The target was a DUF1651 domain-containing protein from Prochlorococcus.

Target sequence: MKRDGWLKEPSGVWVLRFRYDWESWDQNPKVLIDKGRMERNGIPLLKTRRRMRRNLAIQLWKDLLATGWRRINPQWE

Starting minibinder sequence: MDELASAVRAELEDFISKHLPREDRRNNRYMLRRIVRRYRQSGGPGGISREEFRRRAARLRRVLRILAALSQ

Structure prediction before any mutation:
Amino acid sequence: MKRDGWLKEPSGVWVLRFRYDWESWDQNPKVLIDKGRMERNGIPLLKTRRRMRRNLAIQLWKDLLATGWRRINPQWE
Amino acid sequence: MDELASAVRAELEDFISKHLPREDRRNNRYMLRRIVRRYRQSGGPGGISREEFRRRAARLRRVLRILAALSQ
Repeated sequence: MKRDGWLKEPSGVWVLRFRYDWESWDQNPKVLIDKGRMERNGIPLLKTRRRMRRNLAIQLWKDLLATGWRRINPQWE
Repeated sequence: MDELASAVRAELEDFISKHLPREDRRNNRYMLRRIVRRYRQSGGPGGISREEFRRRAARLRRVLRILAALSQ
């Protein structure tokens, strides 16, 4: 099973977690995108979760990197 | 004239102000203004072409729309 992907905003305020939604894998693969705000304790607080088609999530991942977001280590779970 | 850059900047500044949470605005404004600055420097070091400006602007527009949606 592939590992989750994590990106952090250049300002350090927001992180996004990308992971495959295995419940949707069969016909229309989706990616779960969790948006978390970095907190003083160093663990992001989950603010929103959305499902996105795999192709759109891949494009978002590439776009975020190109705009300055950076890969980081997993922040929870 | 920089009508393309001015129109894109106005569009995306407006979107940032109306649809992003306050905490998201400063960084995204910075990124937008950097793209515009680099286009206006198109003859110098680090400048970007009109086509590259369009690509980066479109990419940022997509990112902003998704970030706004993820914040709801």

All structures and binding effects described here were computed rather than measured.

## Variant 1: V63S

V63, in the binder's third helix, rested against target D63 and L64. In the computational screen, V63S was predicted to weaken binding greatly. The variant could not be placed reliably on the target, perhaps because serine is too small and polar to replace valine's nonpolar contact.

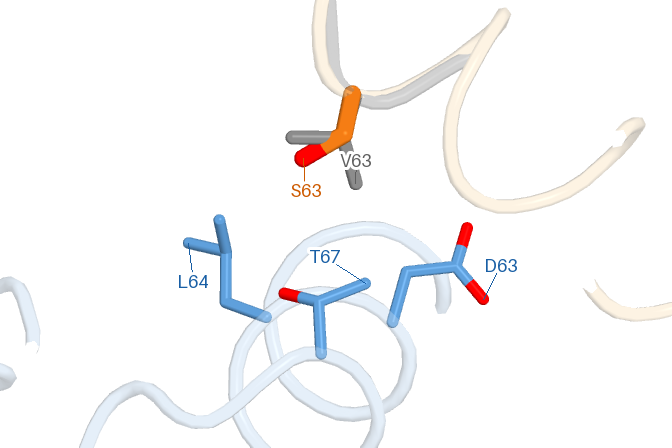
V63S overlaid on the earlier pose, with the old side chain in gray, the new one in orange and target D63, L64 and T67 in blue. In every panel, a dashed line is a polar contact in that particular model; only those that persist from model to model count as bonds in the text.

## Variant 2: E23D

Binder E23, in the second helix, lay against target W14 and formed a salt bridge with target R37. By the model's reckoning, E23D made a stronger binder, and it was carried forward. The shorter aspartate only grazed W14 and lost the salt bridge, so the contacts did not explain the gain.

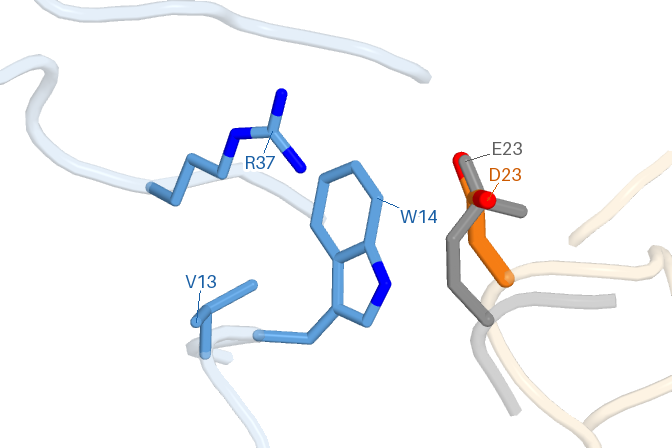
E23D beside target V13, W14 and R37.

## Variant 3: R62V

R62, in the binder's third helix, formed a salt bridge with target D63. For R62V, the predicted effect on binding was strongly unfavorable. No dependable pose emerged, suggesting that the charge pair helped anchor the helix.

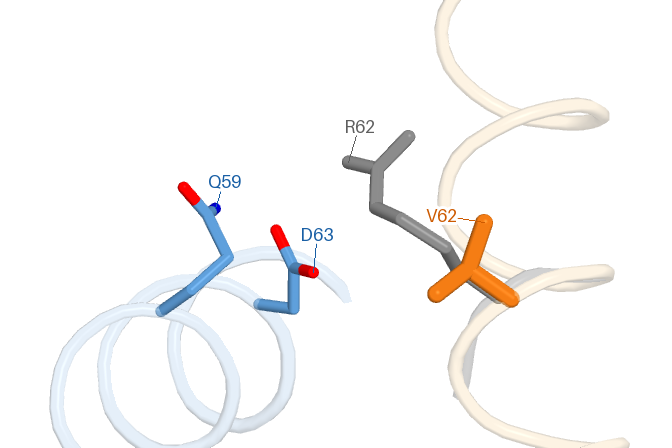
R62V overlaid on the earlier pose, with target Q59 and D63.

## Variant 4: L67F

In the best design so far, third-helix L67 only brushed target L16. L67F was predicted to weaken binding. The ring reached target L64 and W69, but binder A69, L70 and S71 lost their hydrogen bonds to target R50, T48 and K35, respectively. The added bulk may have displaced the end of the helix.

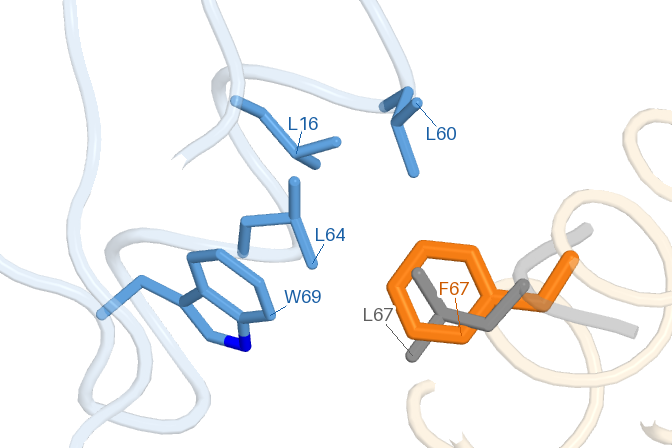
L67F among target L16, L60, L64 and W69.

## Variant 5: R59E

R59, in the binder's third helix, lay along target D63, A66 and T67. The model rated R59E a far weaker binder than the best design so far. Its position on the target became uncertain, plausibly because glutamate brought a negative charge toward the acidic D63.

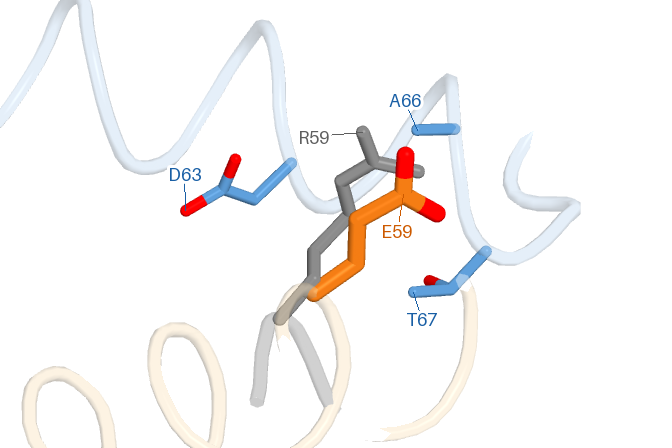
R59E with target D63, A66 and T67.

## Variant 6: A69Y

Binder A69, near the end of the third helix, made a backbone hydrogen bond to target R50. The computed verdict on A69Y was favorable, and it was kept alongside E23D. Tyrosine preserved that bond, settled against target R50 and M52, and hydrogen-bonded to the backbone of target R51. Its broad ring and polar tip probably used surface that alanine could not reach. Elsewhere, binder D23 gained a salt bridge with target R37, and binder Q72 a backbone hydrogen bond to R50.

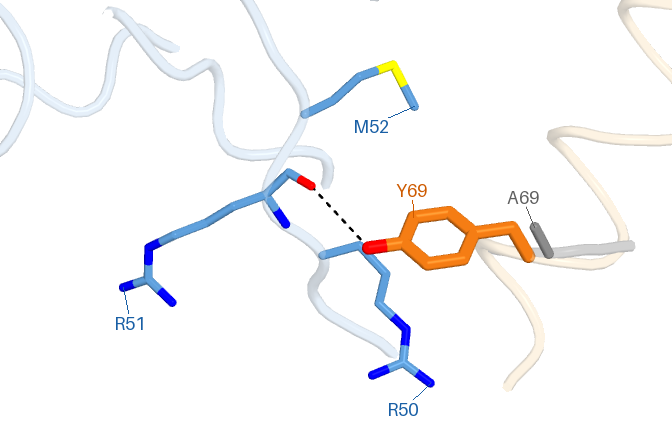
A69Y beside target R50, R51 and M52.

## Variant 7: N27D

N27, in the binder's second helix, touched target E9 and S11 and hydrogen-bonded to E9. In the screen, N27D was predicted to weaken binding sharply. Aspartate still touched S11 and bonded to its backbone, but it placed a negative charge close to E9, making repulsion the likely cause. Binder R59 also lost contact with target T67.

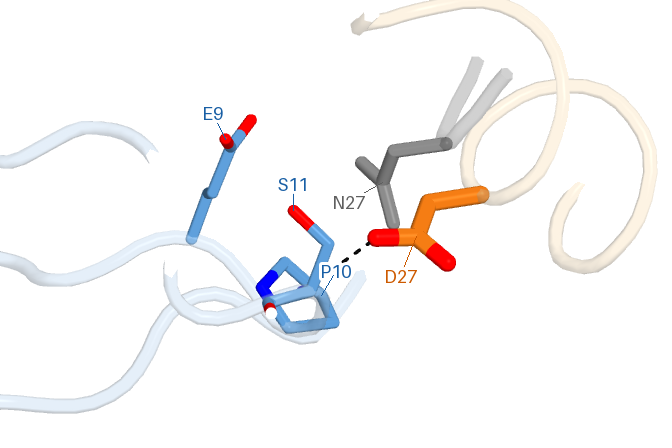
N27D with target E9, P10 and S11.

## Variant 8: N27I

N27I replaced the same binder amide, the hydrogen-bond partner of target E9, with a hydrocarbon. By the model's estimate, this variant bound more weakly than the best design so far. Isoleucine still touched target E9 and S11, but that contact apparently could not make up for the missing hydrogen bond.

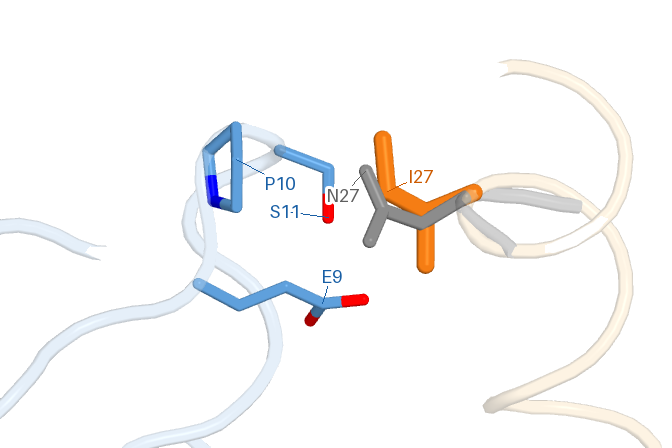
N27I with target E9, P10 and S11.

## Variant 9: I66A

Binder I66, in the third helix, leaned on target L60. For I66A, the binding prediction was favorable, and the mutation joined E23D and A69Y. Alanine still touched L60, so the contacts offered no clear explanation. A closer fit or alanine's preference for helices may have contributed.

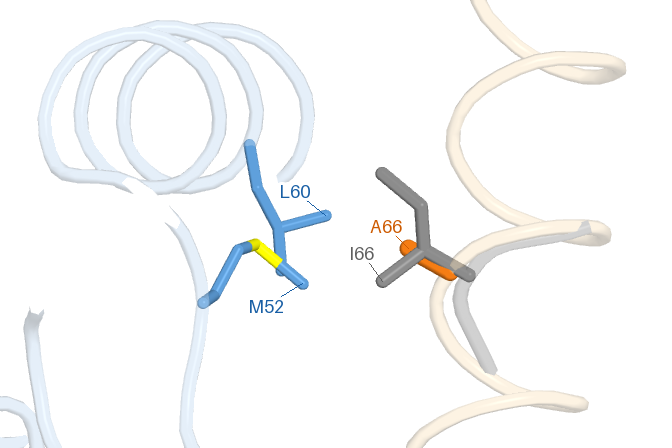
I66A near target M52 and L60.

## Variant 10: V63I

V63I added one carbon to the binder side chain that met target D63 and L64. It was predicted to leave binding essentially unchanged, and valine stayed. Isoleucine held both contacts and also reached target T67, suggesting room for a slightly larger nonpolar residue but little reward.

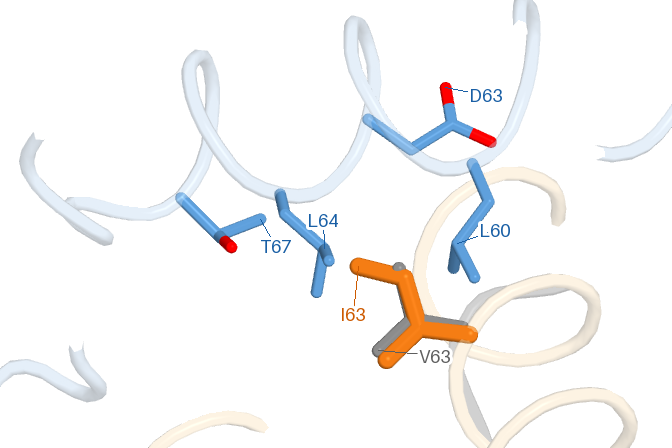
V63I among target L60, D63, L64 and T67.

## Variant 11: D24I

D24, in the binder's second helix, touched and hydrogen-bonded to target W14 and formed a salt bridge with target K35, but sat near the like-charged target E9. The model judged D24I about as good a binder as the best design so far, and it was not kept. Isoleucine lay against target E9, V13 and W14, while the contacts of binder P21, D23 and N27 rearranged. Less repulsion and new packing may have offset the lost polar bonds.

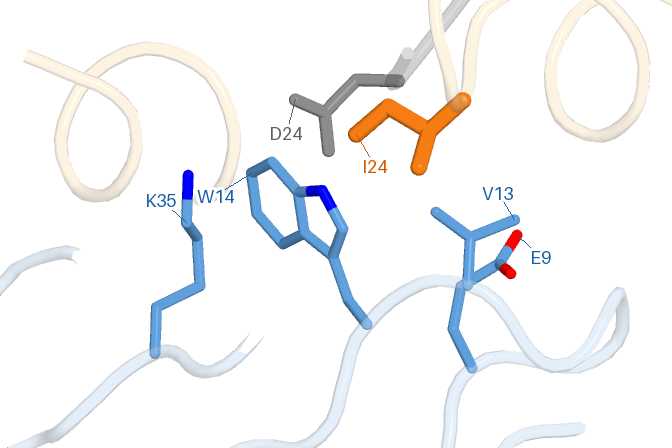
D24I with target E9, V13, W14 and K35.

## Variant 12: R59Y

R59Y put an aromatic ring where the binder's arginine spanned target D63, A66 and T67. The modelled effect on binding was unfavorable. Tyrosine touched only target A66, although binder R62 added contact with D63. Losing arginine's reach and positive charge probably explained the cost, which was smaller than that of reversing the charge.

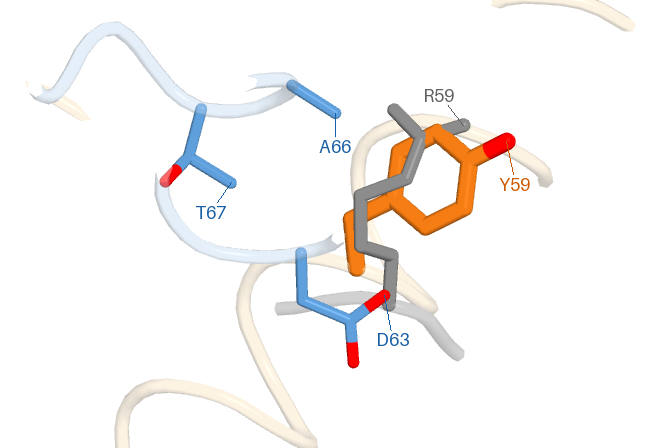
R59Y beside target D63, A66 and T67.

## Variant 13: N27H

N27H exchanged the binder's amide beside target E9 and S11 for a polar ring. The screen predicted little change in binding, so asparagine remained. Histidine touched target E9 and P10 and hydrogen-bonded to the backbone of target T67, which gained contact with binder M31 and lost it with binder R59. The new hydrogen bond may have compensated for the old one to E9.

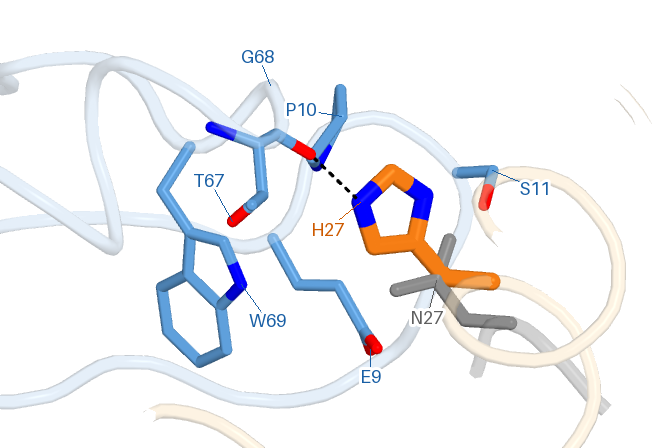
N27H with target E9, P10, S11 and T67.

## Variant 14: V63K

V63K introduced a positive charge where the binder's valine met target D63 and L64. By the model's reckoning, the variant was a much weaker binder. Lysine contacted target L64 and T67 and hydrogen-bonded to T67, which binder M31 now touched too, but formed no salt bridge with D63. Partly burying an unpaired charge likely outweighed the gains.

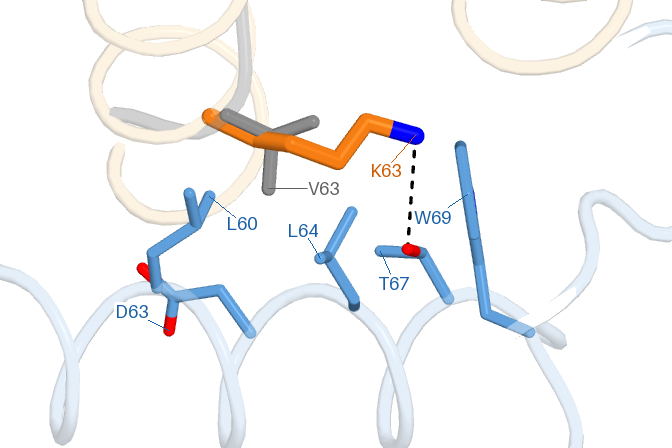
V63K among target L60, D63, L64, T67 and W69.

## Variant 15: L70D

Binder L70, late in the third helix, nestled against target L16, I33 and R50 and made a backbone hydrogen bond to target T48. The computed verdict on L70D was strongly unfavorable. Aspartate found no lasting contact and the binder shifted, separating its Y69 from R50 and breaking the backbone hydrogen bond between its D23 and target W14. Leucine appeared to be a hydrophobic anchor that a short, charged residue could not replace.

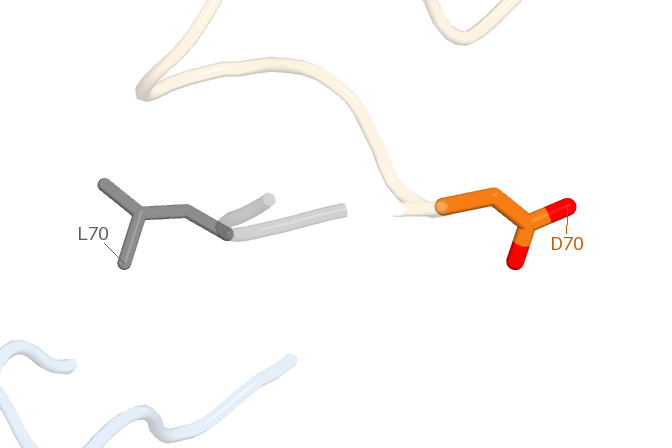
L70D, with the earlier binder overlaid on the new pose.

## Variant 16: V63Q

V63Q placed a neutral, polar side chain at the binder's contact with target D63 and L64. It was predicted to weaken binding greatly. Like lysine, glutamine touched target L64 and T67 and hydrogen-bonded to T67, while binder D23 lost its backbone bond to target W14. Together with serine, lysine and isoleucine, this suggested that the site needed a nonpolar residue, not just an uncharged one.

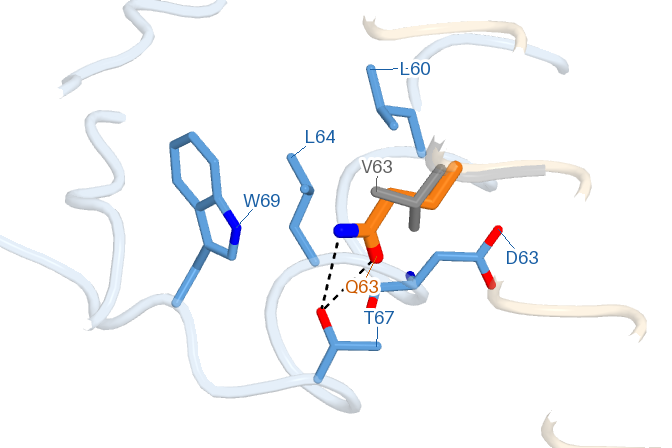
V63Q among target L60, D63, L64, T67 and W69.

## Variant 17: S71Y

S71, at the end of the binder's third helix, hydrogen-bonded to target K35. The model rated S71Y a weaker binder than the best design so far. Tyrosine rested on K35 without that bond, and binder D23 lost its backbone bond to target W14, although binder M31 gained contact with target T67. The ring probably carried the hydroxyl too far out to do serine's job.

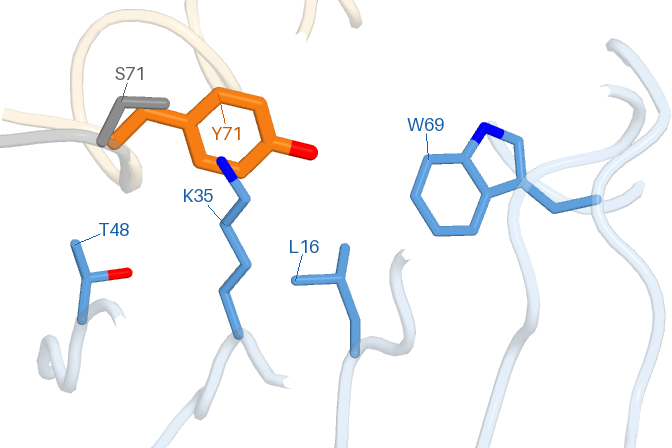
S71Y near target L16, K35, T48 and W69.

## The final design

The best design overall was E23D+I66A+A69Y. It was predicted to bind far better than the starting design, and its interface was modelled with confidence.

Final sequence: MDELASAVRAELEDFISKHLPRDDRRNNRYMLRRIVRRYRQSGGPGGISREEFRRRAARLRRVLRALAYLSQ

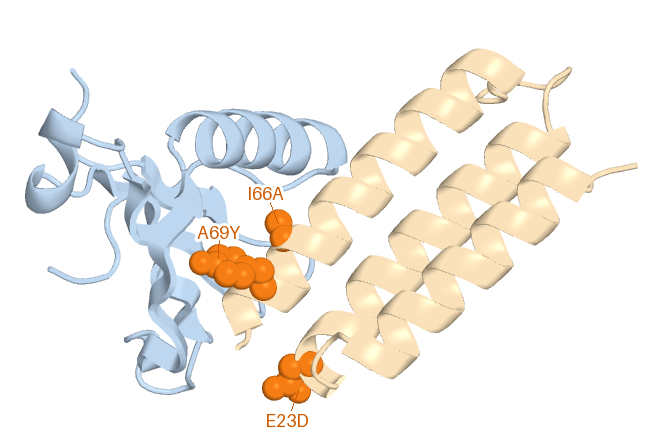
The final complex, with the target in pale blue, the binder in pale orange and the side chains that differ from the start as orange spheres.

## What the predictions favor

Along the binder's third helix, the predictions favored nonpolar anchors: valine or isoleucine at 63 against target L64, and leucine at 70 against target L16 and I33. They also favored arginines at 59 and 62 beside target D63. The preferred size depended on the site, with tyrosine at binder position 69 covering target R50 and M52, but alanine at binder position 66 facing target L60 and serine at 71 bonding to target K35.

On the binder's second helix, aspartate was preferred to glutamate at 23, near target W14 and R37. Position 27 suited asparagine or histidine, both able to donate a hydrogen bond, while 24 accepted aspartate or isoleucine.

The costliest predicted changes, and so the ones to avoid, were polar residues at binder position 63, negative charges at 27, 59 or 70, and valine in place of the salt-bridging arginine at 62. Aromatic rings at 59, 67 or 71 and isoleucine at 27 carried smaller but clear penalties.